# Reading a nanobody interface on a ClpX-type zinc-binding domain

The target is a ClpX-type ZB domain-containing protein from Victivallales, and the sequence shown may be only one domain of it. The binder is a nanobody, a single antibody domain that reaches its target mostly through three loops, CDR1, CDR2 and CDR3.

Target sequence: MEKRICEACHTATEDTFLTVGERENVCLECATKMANEAKAENRELEITDENGDAWFLCTWCEELFPESELRKEADLGHLCDRCIAAIHSRGERLSLEY

Starting nanobody: QVQLVESVGGLVQPGDSLRLSCAASGPYFNFYNMAWFRQVPGKEREFVSHISWDGTTKYADSVEGRFTISRDSAKRTVYLQMNTLAPEDTAAYYCAARVGGKHIYTGPNAFASWGQGTLVTVSS

This is the structural model for those sequences.
Amino acid sequence: MEKRICEACHTATEDTFLTVGERENVCLECATKMANEAKAENRELEITDENGDAWFLCTWCEELFPESELRKEADLGHLCDRCIAAIHSRGERLSLEY
Amino acid sequence: QVQLVESVGGLVQPGDSLRLSCAASGPYFNFYNMAWFRQVPGKEREFVSHISWDGTTKYADSVEGRFTISRDSAKRTVYLQMNTLAPEDTAAYYCAARVGGKHIYTGPNAFASWGQGTLVTVSS
Repeated sequence: MEKRICEACHTATEDTFLTVGERENVCLECATKMANEAKAENRELEITDENGDAWFLCTWCEELFPESELRKEADLGHLCDRCIAAIHSRGERLSLEY
Repeated sequence: QVQLVESVGGLVQPGDSLRLSCAASGPYFNFYNMAWFRQVPGKEREFVSHISWDGTTKYADSVEGRFTISRDSAKRTVYLQMNTLAPEDTAAYYCAARVGGKHIYTGPNAFASWGQGTLVTVSS
């Protein structure tokens, strides 16, 4: 399995590569940074993988996940399984989709 | 969505102290990062201080050492203790909230919920 070069940081890695807006071949670490910068500036930023599936930040941990790995909460937005578990362990109830 | 209500501000003399509070209502207080901003008419809102959901704090250079942010989860309230006030601290002070996140942002656009603001005047 060959490493790929991130077009943003020029580091070779075997990790997930994403398209961030118009910018292809961005590694997960750089894509995460770009997503958080866009969120901080209240800018929309489309992030997709090579299958065309959308990726979003988990609201709580601010890491990127494919939409299929996220649940939506009415007031909090997208949450990953780890953060949902942490919230539940604190005794809070979530209004998750489904 | 969290609703935020700041305490009444005040008119004080240079060197005085004042404590602001921000009461939060609505669900999920323990998931929110909270911040104080301030605004002088004609200027953009300026970051003052931040307290993360986990207790981590950050201050603007202009207030560090003089201001202290804290939170009380039982009372669902965030405080800003302002010591050694100077005329330059005169502004409308706003409480702001942002759900979760490990990152600390100091720009106002990162915050989704805002109080209506409270005026603090330090006489010159």

Residues are numbered sequentially along each chain as shown. The structures and the outcomes below are all computed; no binding measurement supports them.

## The site and the starting contacts

In the starting model, CDR1 and CDR3 do most of the work. In CDR1, Tyr28 reaches the target's Glu73, Asp75, Leu76 and Leu94, while Phe31 lies against the target's Trp60, Ile87 and Glu92. Trp53 in CDR2 also packs against Trp60. CDR3 covers the rest: Arg98 pairs its positive charge with the target's Glu62, the backbone of Gly101 bonds to the backbones of Thr59 and Trp60, and Tyr105 meets Asn36 and Ala40.

Each step below makes one or more replacements in the running best, which is the best design so far. The replacements are named first, so there is room for a guess.

## CDR1 and the neighboring CDR3 loop

The first step is Tyr28 to Ala, in CDR1. It is predicted to be harmful, and the starting design remains the running best. Tyr28 hydrogen-bonds to the target's Glu73 and to the backbone of Arg93, and packs against Glu73, Asp75, Leu76 and Leu94. The model gives no reliable placement for Ala28, but alanine has neither the ring nor the hydroxyl, which probably costs some of those contacts.

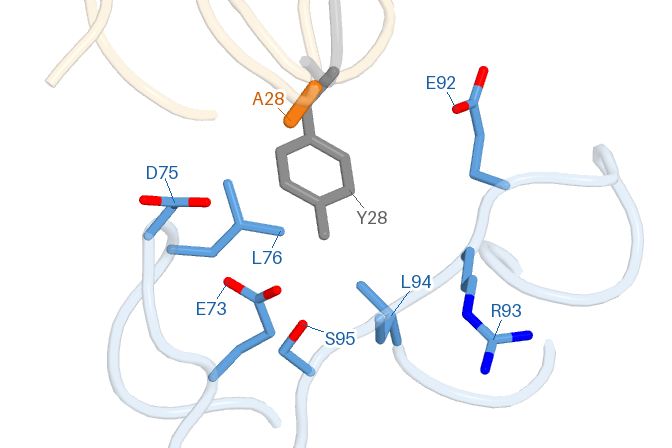
Tyr28 to Ala near the target's Glu73, Asp75, Leu76 and Leu94, with the old side chain in gray, the new one in orange and the target's residues in blue. Throughout, dashed lines are the polar contacts of just the one model drawn; some don't hold up in repeat predictions, and the text doesn't count them.

The next step is Gly100 to Asn, in CDR3. This replacement is predicted to destabilize the complex, so it is not kept. Gly100 makes only marginal contact with the target's Thr59, Trp60 and Glu62, and the position of Asn100 is too uncertain to interpret. The contacts do not explain the loss.

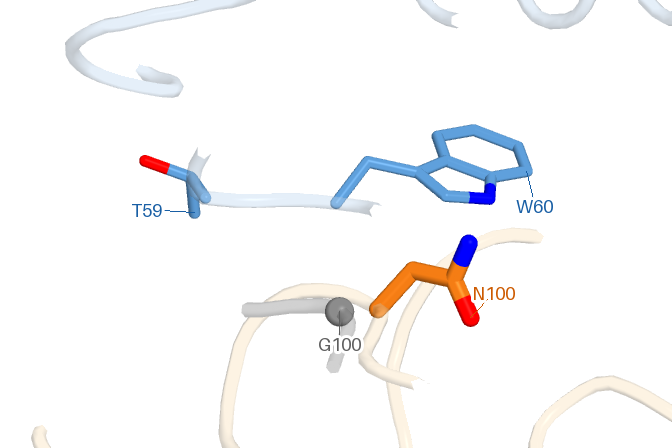
Gly100 to Asn beside the target's Thr59 and Trp60.

Three replacements come together next: Phe31 to Tyr, Arg98 to Asp and Asn109 to His. As a set they are predicted to be harmful, and the running best stands. Phe31 packs on the target's Trp60, Ile87 and Glu92; Arg98 forms a salt bridge with Glu62, though it also sits near the like-charged Lys39; Asn109 touches Glu41. None of the new side chains is placed with confidence. Asp98 would put a negative charge near Glu62, a possible contributor, but the three effects cannot be separated.

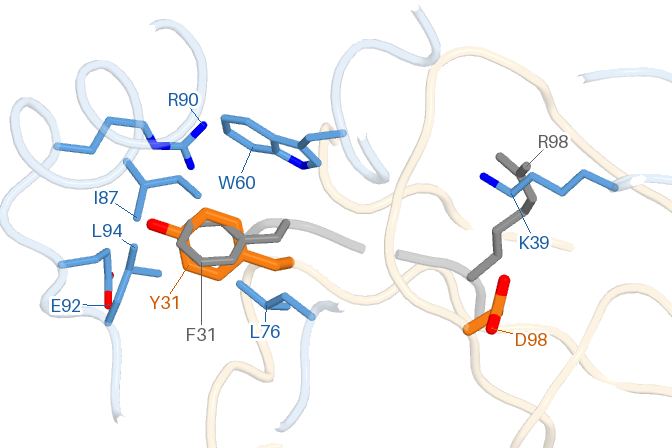
Phe31 to Tyr and Arg98 to Asp, with the target's Trp60, Ile87, Glu92 and Lys39 among the residues drawn.

Another trio follows, all in CDR3: Arg98 to Leu, Gly101 to His and Tyr105 to Pro. Together they are predicted to destabilize the complex, and none is carried forward. The old residues supply the salt bridge to the target's Glu62, the backbone bonds to Thr59 and Trp60, and a hydrogen bond to Asn36 with packing on Ala40. The new contacts cannot be read reliably. Leucine has no charge to offer Glu62, which may be part of the problem, though no single replacement can be blamed.

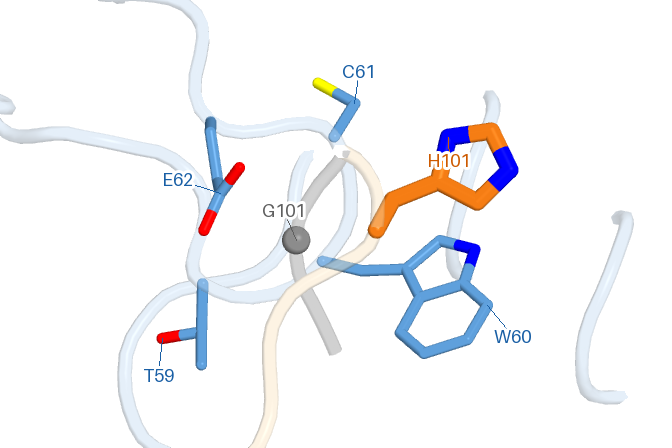
Gly101 to His beside the target's Thr59, Trp60, Cys61 and Glu62.

## Around Trp60 and Ala40

This step is Gly101 to Glu, in CDR3. It is predicted to be very helpful, and Glu101 becomes part of the running best. Gly101 had only its backbone bonds to the target's Thr59 and Trp60. Glu101 keeps the one to Trp60, packs on that residue's side, and adds a salt bridge with Arg82. Val99 now touches Trp60 too. In exchange, Lys102 and His103 lose their hydrogen bonds to Glu62. The likely gain is simple charge pairing: an acid on the binder facing a base on the target.

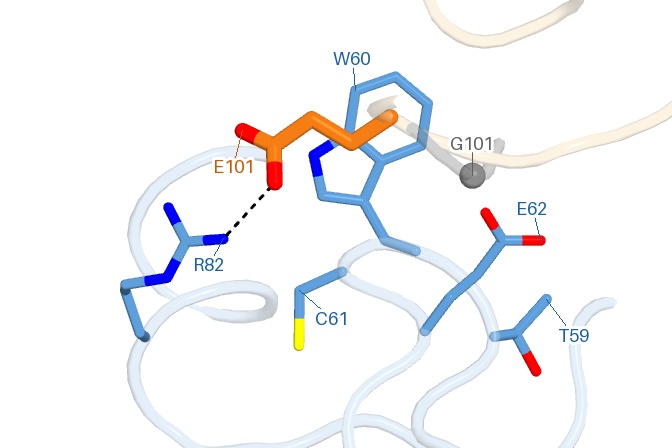
Gly101 to Glu near the target's Trp60 and Arg82.

Phe31 to Leu, in CDR1, is tested next. It is predicted to be harmful, and Phe31 stays. In the running best, Phe31 packs on the target's Trp60, Ile87, Arg90 and Glu92; Leu31 keeps all of these except Arg90. Farther away, Lys102 loses its salt bridge with Glu63, His103 its packing on Glu62 and Tyr105 its packing on Ala40. Leucine is greasy but not aromatic, so it may be a poorer partner for Trp60.

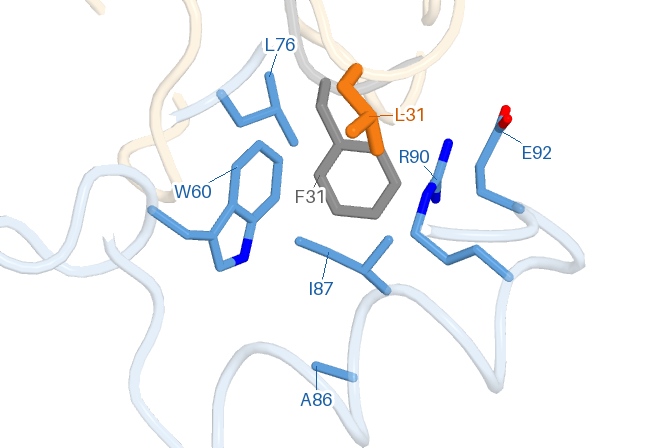
Phe31 to Leu against the target's Trp60, Ile87, Arg90 and Glu92.

Then comes Ala110 to Asn, in CDR3. The change is predicted to destabilize the complex strongly, and Ala110 is retained. Ala110 packs on the target's Ala40 and shares a backbone-to-backbone hydrogen bond with it; Asn110 scarcely meets Ala40. Pro27 gains contact with Asp75, but Gln1 loses its backbone bond to Asp75, Lys102 its salt bridge with Glu63 and His103 its packing on Glu62. These losses fit the direction of the result but do not clearly account for its size.

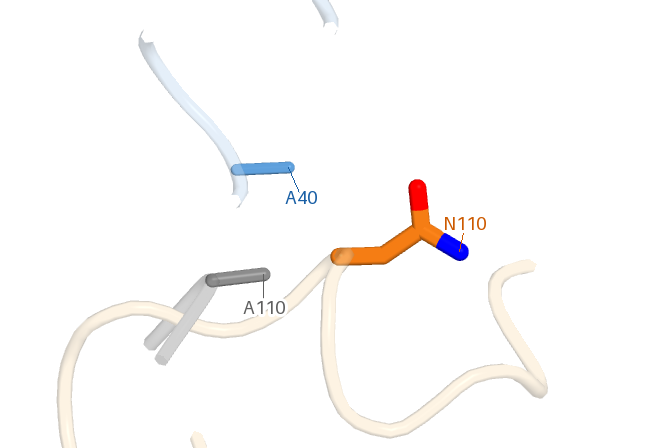
Ala110 to Asn beside the target's Ala40.

## Charge and bulk across CDR1 and CDR3

The following step combines Pro27 to Tyr, Phe31 to Asp and Glu101 to Arg. The combination is predicted to be very harmful, and the running best is unchanged. Pro27 has little contact with the target's Asp75, Phe31 packs on Trp60, Ile87, Arg90 and Glu92, and Glu101 is paired with Arg82. No new side chain has a dependable position. Two of them may meet like charges, Asp31 near Glu92 and Arg101 near Arg82, but their shares cannot be told apart.

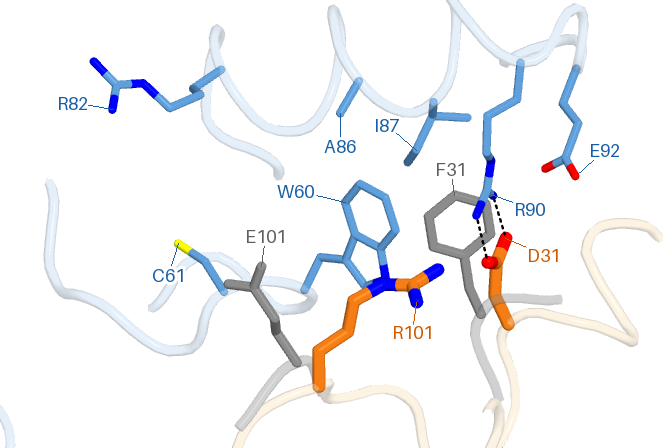
Phe31 to Asp and Glu101 to Arg, with the target's Trp60, Arg82, Arg90 and Glu92 among the residues drawn.

His103 to Lys, in CDR3, is the next replacement. A strongly harmful effect is predicted, so His103 remains. His103 packs on the target's Glu62, while the model leaves Lys103 without a trustworthy position. Lysine's positive charge should suit Glu62, so simple charge does not explain this result.

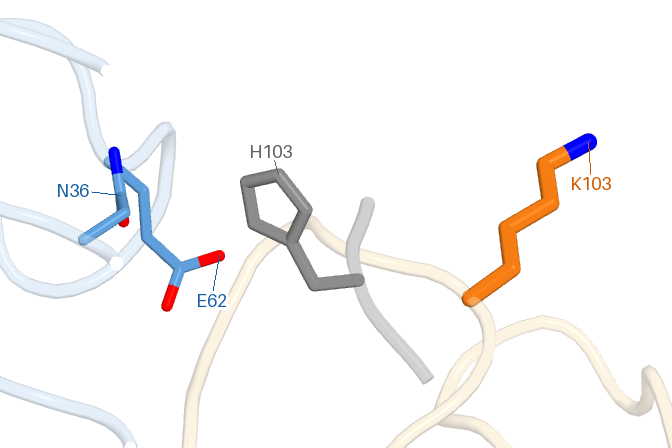
His103 to Lys near the target's Asn36 and Glu62, with the variant laid onto the earlier design's pose.

Gly100 to Tyr follows, now in the design that carries Glu101. This is predicted to destabilize the complex strongly, and glycine stays. Gly100 only grazes the target's Thr59, Trp60 and Glu62, and Tyr100 cannot be placed with confidence. So large a side chain may simply be hard to fit here.

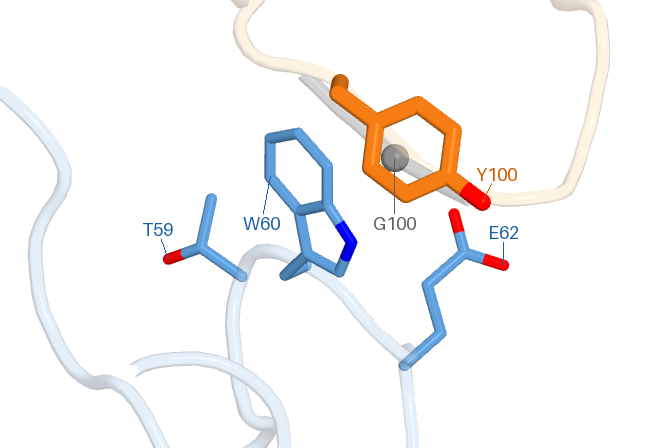
Gly100 to Tyr near the target's Thr59, Trp60 and Glu62.

## The CDR1 patch together with CDR3

Next come Tyr28 to Ser, Phe31 to Ser and Tyr105 to Phe. The set is predicted to be harmful, and the running best is kept. Tyr28 had hydrogen bonds to the target's Glu73 and the backbone of Arg93, plus packing on Glu73, Leu76, Glu92 and Leu94; Ser28 instead bonds to Asp75 and packs on Asp75 and Leu76. Phe31 trades its broad packing, Trp60 included, for contact with Leu76 and a hydrogen bond to Arg90. Phe105 hardly reaches Ala40, on which Tyr105 packed, and His103 loses its packing on Glu62. Asn30 and Tyr32 pick up contacts with Glu92 and Asp75. The two serines probably give up more packing than their small polar groups repay, though the set does not isolate them.

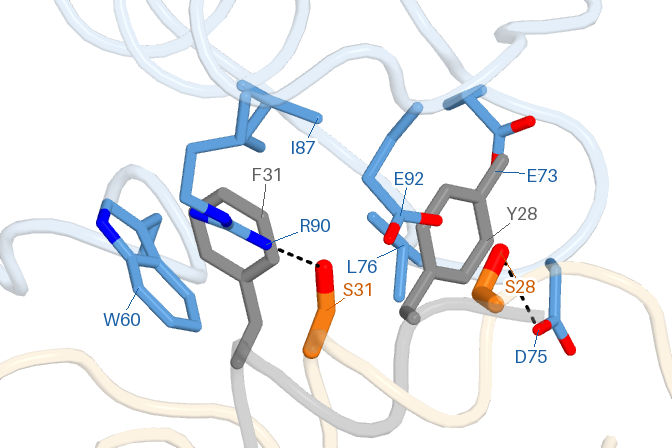
Tyr28 to Ser and Phe31 to Ser, with the target's Trp60, Asp75, Leu76 and Arg90 among the residues drawn.

Another set joins Tyr28 to Ala, Gly100 to Asn and Ala110 to Asn. Together they are predicted to be helpful, and all three enter the running best alongside Glu101. Ala28 barely meets the target's Leu76, and Asn110 barely meets Ala40, so the old contacts there are mostly gone. Asn100, however, packs on Glu62. Elsewhere, Pro27 gains contact with Asp75, Phe31 with Leu76, and Arg98 a hydrogen bond to Asn36; Gln1 loses its bond to Asp75, Phe31 its contact with Arg90 and Lys102 its salt bridge with Glu63. Each replacement was predicted to be harmful alone, the first two before Glu101 was present. The contacts do not show why the set succeeds, and no member can claim the credit.

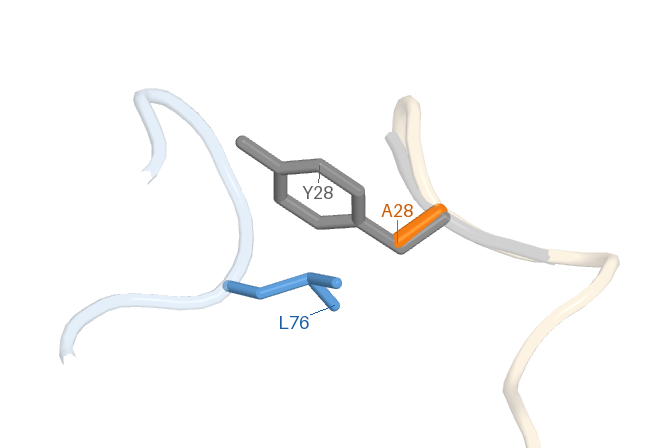
Tyr28 to Ala near the target's Leu76, with the old binder laid onto the new pose.

## The CDR2 tryptophan

Trp53 to Ser is a single replacement in CDR2. It is predicted to be very harmful, so Trp53 stays. Trp53 packs on the target's Trp60 and Arg90; Ser53 has no reliable position. Serine is far smaller and lacks an aromatic ring, so lost packing is a reasonable inference.

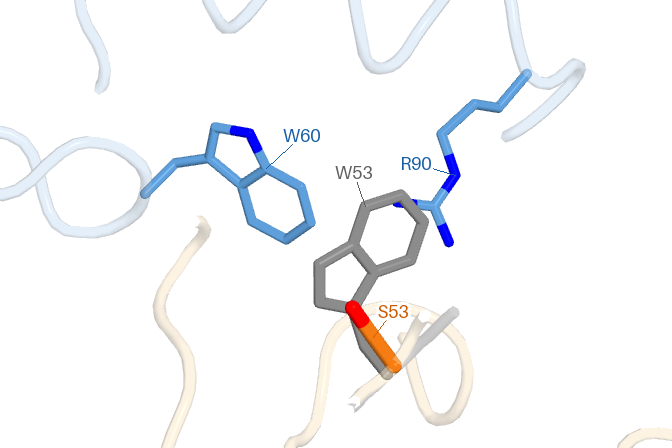
Trp53 to Ser beside the target's Trp60 and Arg90.

The next set is Phe31 to Leu, Trp53 to Tyr and Phe111 to Thr. It is predicted to destabilize the complex strongly, and the running best holds. Phe31 packs on the target's Trp60, Leu76, Ile87 and Glu92, Trp53 on Trp60 and Arg90, while Phe111 only brushes Ala40. The new contacts are unresolved. Both Leu31 and Tyr53 offer less aromatic surface to Trp60, a possible but unseparated cause.

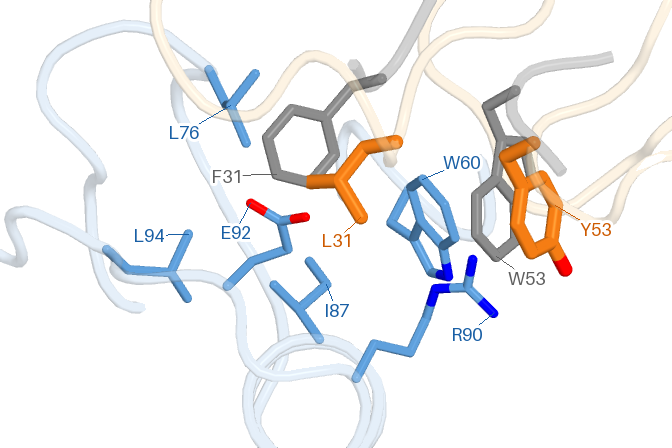
Phe31 to Leu and Trp53 to Tyr, with the target's Trp60, Leu76, Ile87 and Arg90 among the residues drawn.

## CDR3 from Arg98 to Ala112

Here Arg98 to Tyr, Asn100 to Val and Asn110 to His arrive together. They are predicted to be very harmful, and none is adopted. Arg98 bonds to the target's Asn36, packs on Lys39 despite the like charge, and forms the salt bridge with Glu62. Asn100 packs on Glu62, and Asn110 only skims Ala40. The replacements have no confident positions. Losing arginine's charge opposite Glu62 may contribute, but the set does not isolate it.

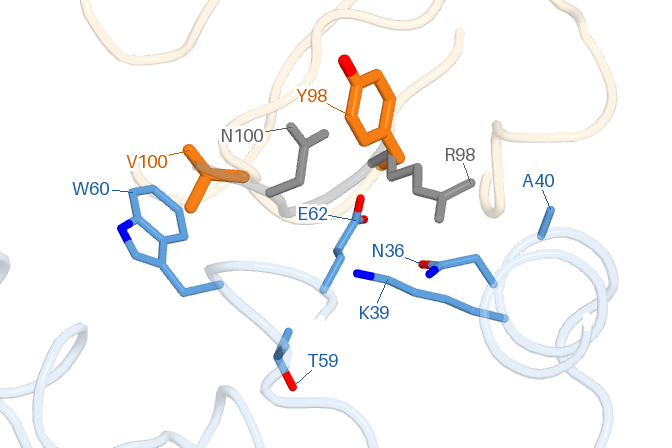
Arg98 to Tyr and Asn100 to Val near the target's Asn36, Lys39 and Glu62, with the variant laid onto the earlier design's pose.

Asn100 to Ile, Asn109 to Ile and Phe111 to Tyr form the next set. A strongly destabilizing effect is predicted, leaving the running best as it was. Asn100 packs on the target's Glu62, while Asn109 and Phe111 make only faint contact with Ala40. The modelled positions of the new residues are unreliable. Ile100 would set a nonpolar side chain beside charged Glu62, perhaps a poor match, but the other two changes may matter as much.

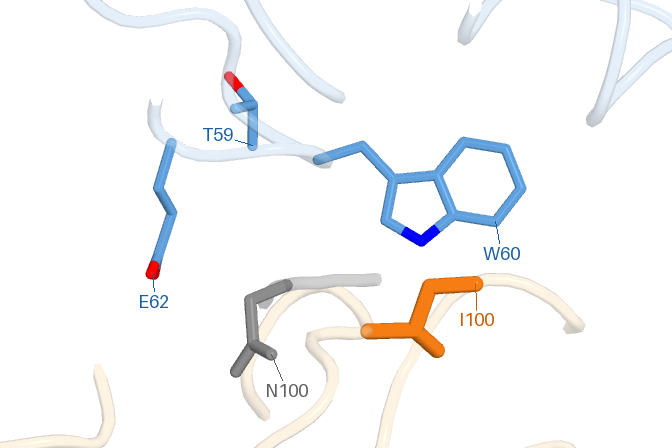
Asn100 to Ile near the target's Thr59, Trp60 and Glu62.

The following step spans two loops: Asn30 to Glu and Phe31 to His in CDR1, with Ala112 to Gln in CDR3. It is predicted to be very harmful, and all three original residues remain. Asn30 lies at the fringe of the target's Arg90 and Glu92. Phe31 packs on Trp60, Leu76, Ile87 and Glu92, and Ala112 packs on Ala40, Glu41 and Asn42 while sharing a backbone-to-backbone bond with Ala40. No replacement is clearly placed. The larger Gln112 may crowd that close contact, though the set cannot confirm it.

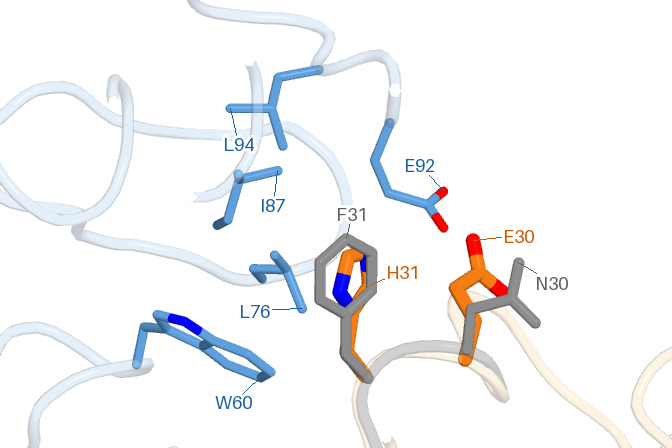
Phe31 to His and Asn30 to Glu, with the target's Trp60, Leu76, Ile87 and Glu92 among the residues drawn and the variant laid onto the earlier design's pose.

Trp53 to Lys, Val99 to Ile and Tyr105 to Leu are combined next. The outcome is predicted to be strongly harmful, and the running best does not change. Trp53 packs on the target's Trp60 and Arg90. Val99 bonds through its backbone to Lys39 and packs on Thr59, Trp60 and Leu76. Tyr105 now hydrogen-bonds to Glu62 and packs on it. The new side chains lack dependable positions. Lys53 would bring a positive charge toward Arg90, one plausible cost among several.

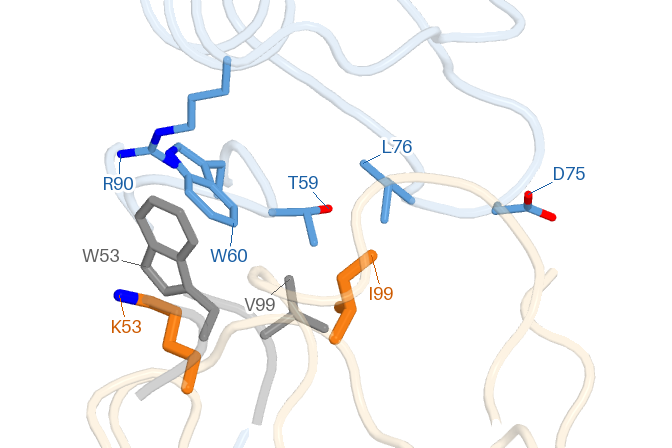
Val99 to Ile and Trp53 to Lys, with the target's Thr59, Trp60, Leu76 and Arg90 among the residues drawn.

Tyr105 to Gln is made alone. It is predicted to destabilize the complex strongly, and Tyr105 is kept. Tyr105 both hydrogen-bonds to and packs on the target's Glu62; Gln105 is not placed reliably. Glutamine can still form hydrogen bonds, so the missing aromatic ring may be what counts.

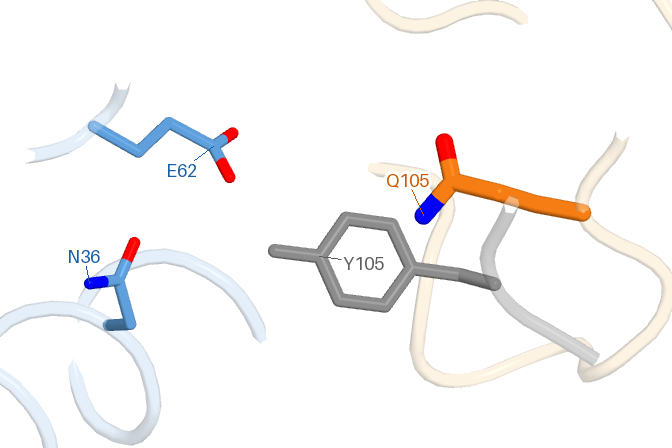
Tyr105 to Gln near the target's Asn36 and Glu62.

## The best design and what this target wants

The overall best is the design carrying Ala28, Asn100, Glu101 and Asn110. It is predicted to be far better than the start, with moderate confidence in its modelled interface.

Final nanobody: QVQLVESVGGLVQPGDSLRLSCAASGPAFNFYNMAWFRQVPGKEREFVSHISWDGTTKYADSVEGRFTISRDSAKRTVYLQMNTLAPEDTAAYYCAARVNEKHIYTGPNNFASWGQGTLVTVSS

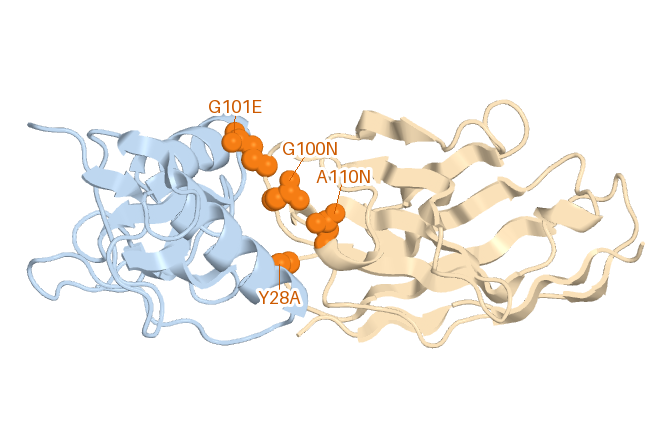
The whole final complex, with the target in pale blue, the binder in pale orange and the side chains that differ from the start as orange spheres.

The predictions favor aromatic side chains around the target's Trp60. Phe31 in CDR1 and Trp53 in CDR2 both pack there, and every replacement tried at either position is in a harmful step. The clearest evidence is Phe31 to Leu and Trp53 to Ser, each tested alone.

They also favor matching charge. Position 101 wants an acid facing the target's Arg82: Glu101 gives the clearest single gain, while histidine and arginine appear only in harmful sets. Arg98 suits Glu62, and its replacements by aspartate, leucine and tyrosine all fall in harmful sets, so its own importance is likely but not isolated.

Glu62 also draws on Tyr105 and His103. Glutamine at 105 and lysine at 103 are each predicted to be very harmful alone, so a polar or charged stand-in is not enough. Near Ala40, small Ala112 is worth keeping, though its only replacement came in a set.

Positions 28, 100 and 110 call for caution. Ala28, Asn100 and Asn110 are predicted to help together but to harm singly, so they are best treated as a group in the presence of Glu101. At 100, bulky tyrosine is best avoided, and valine and isoleucine look unpromising, though both were tested only in sets. The broader lesson is to protect the aromatic contacts with Trp60, answer each charge on the target with its opposite, and retest a replacement when its surroundings change.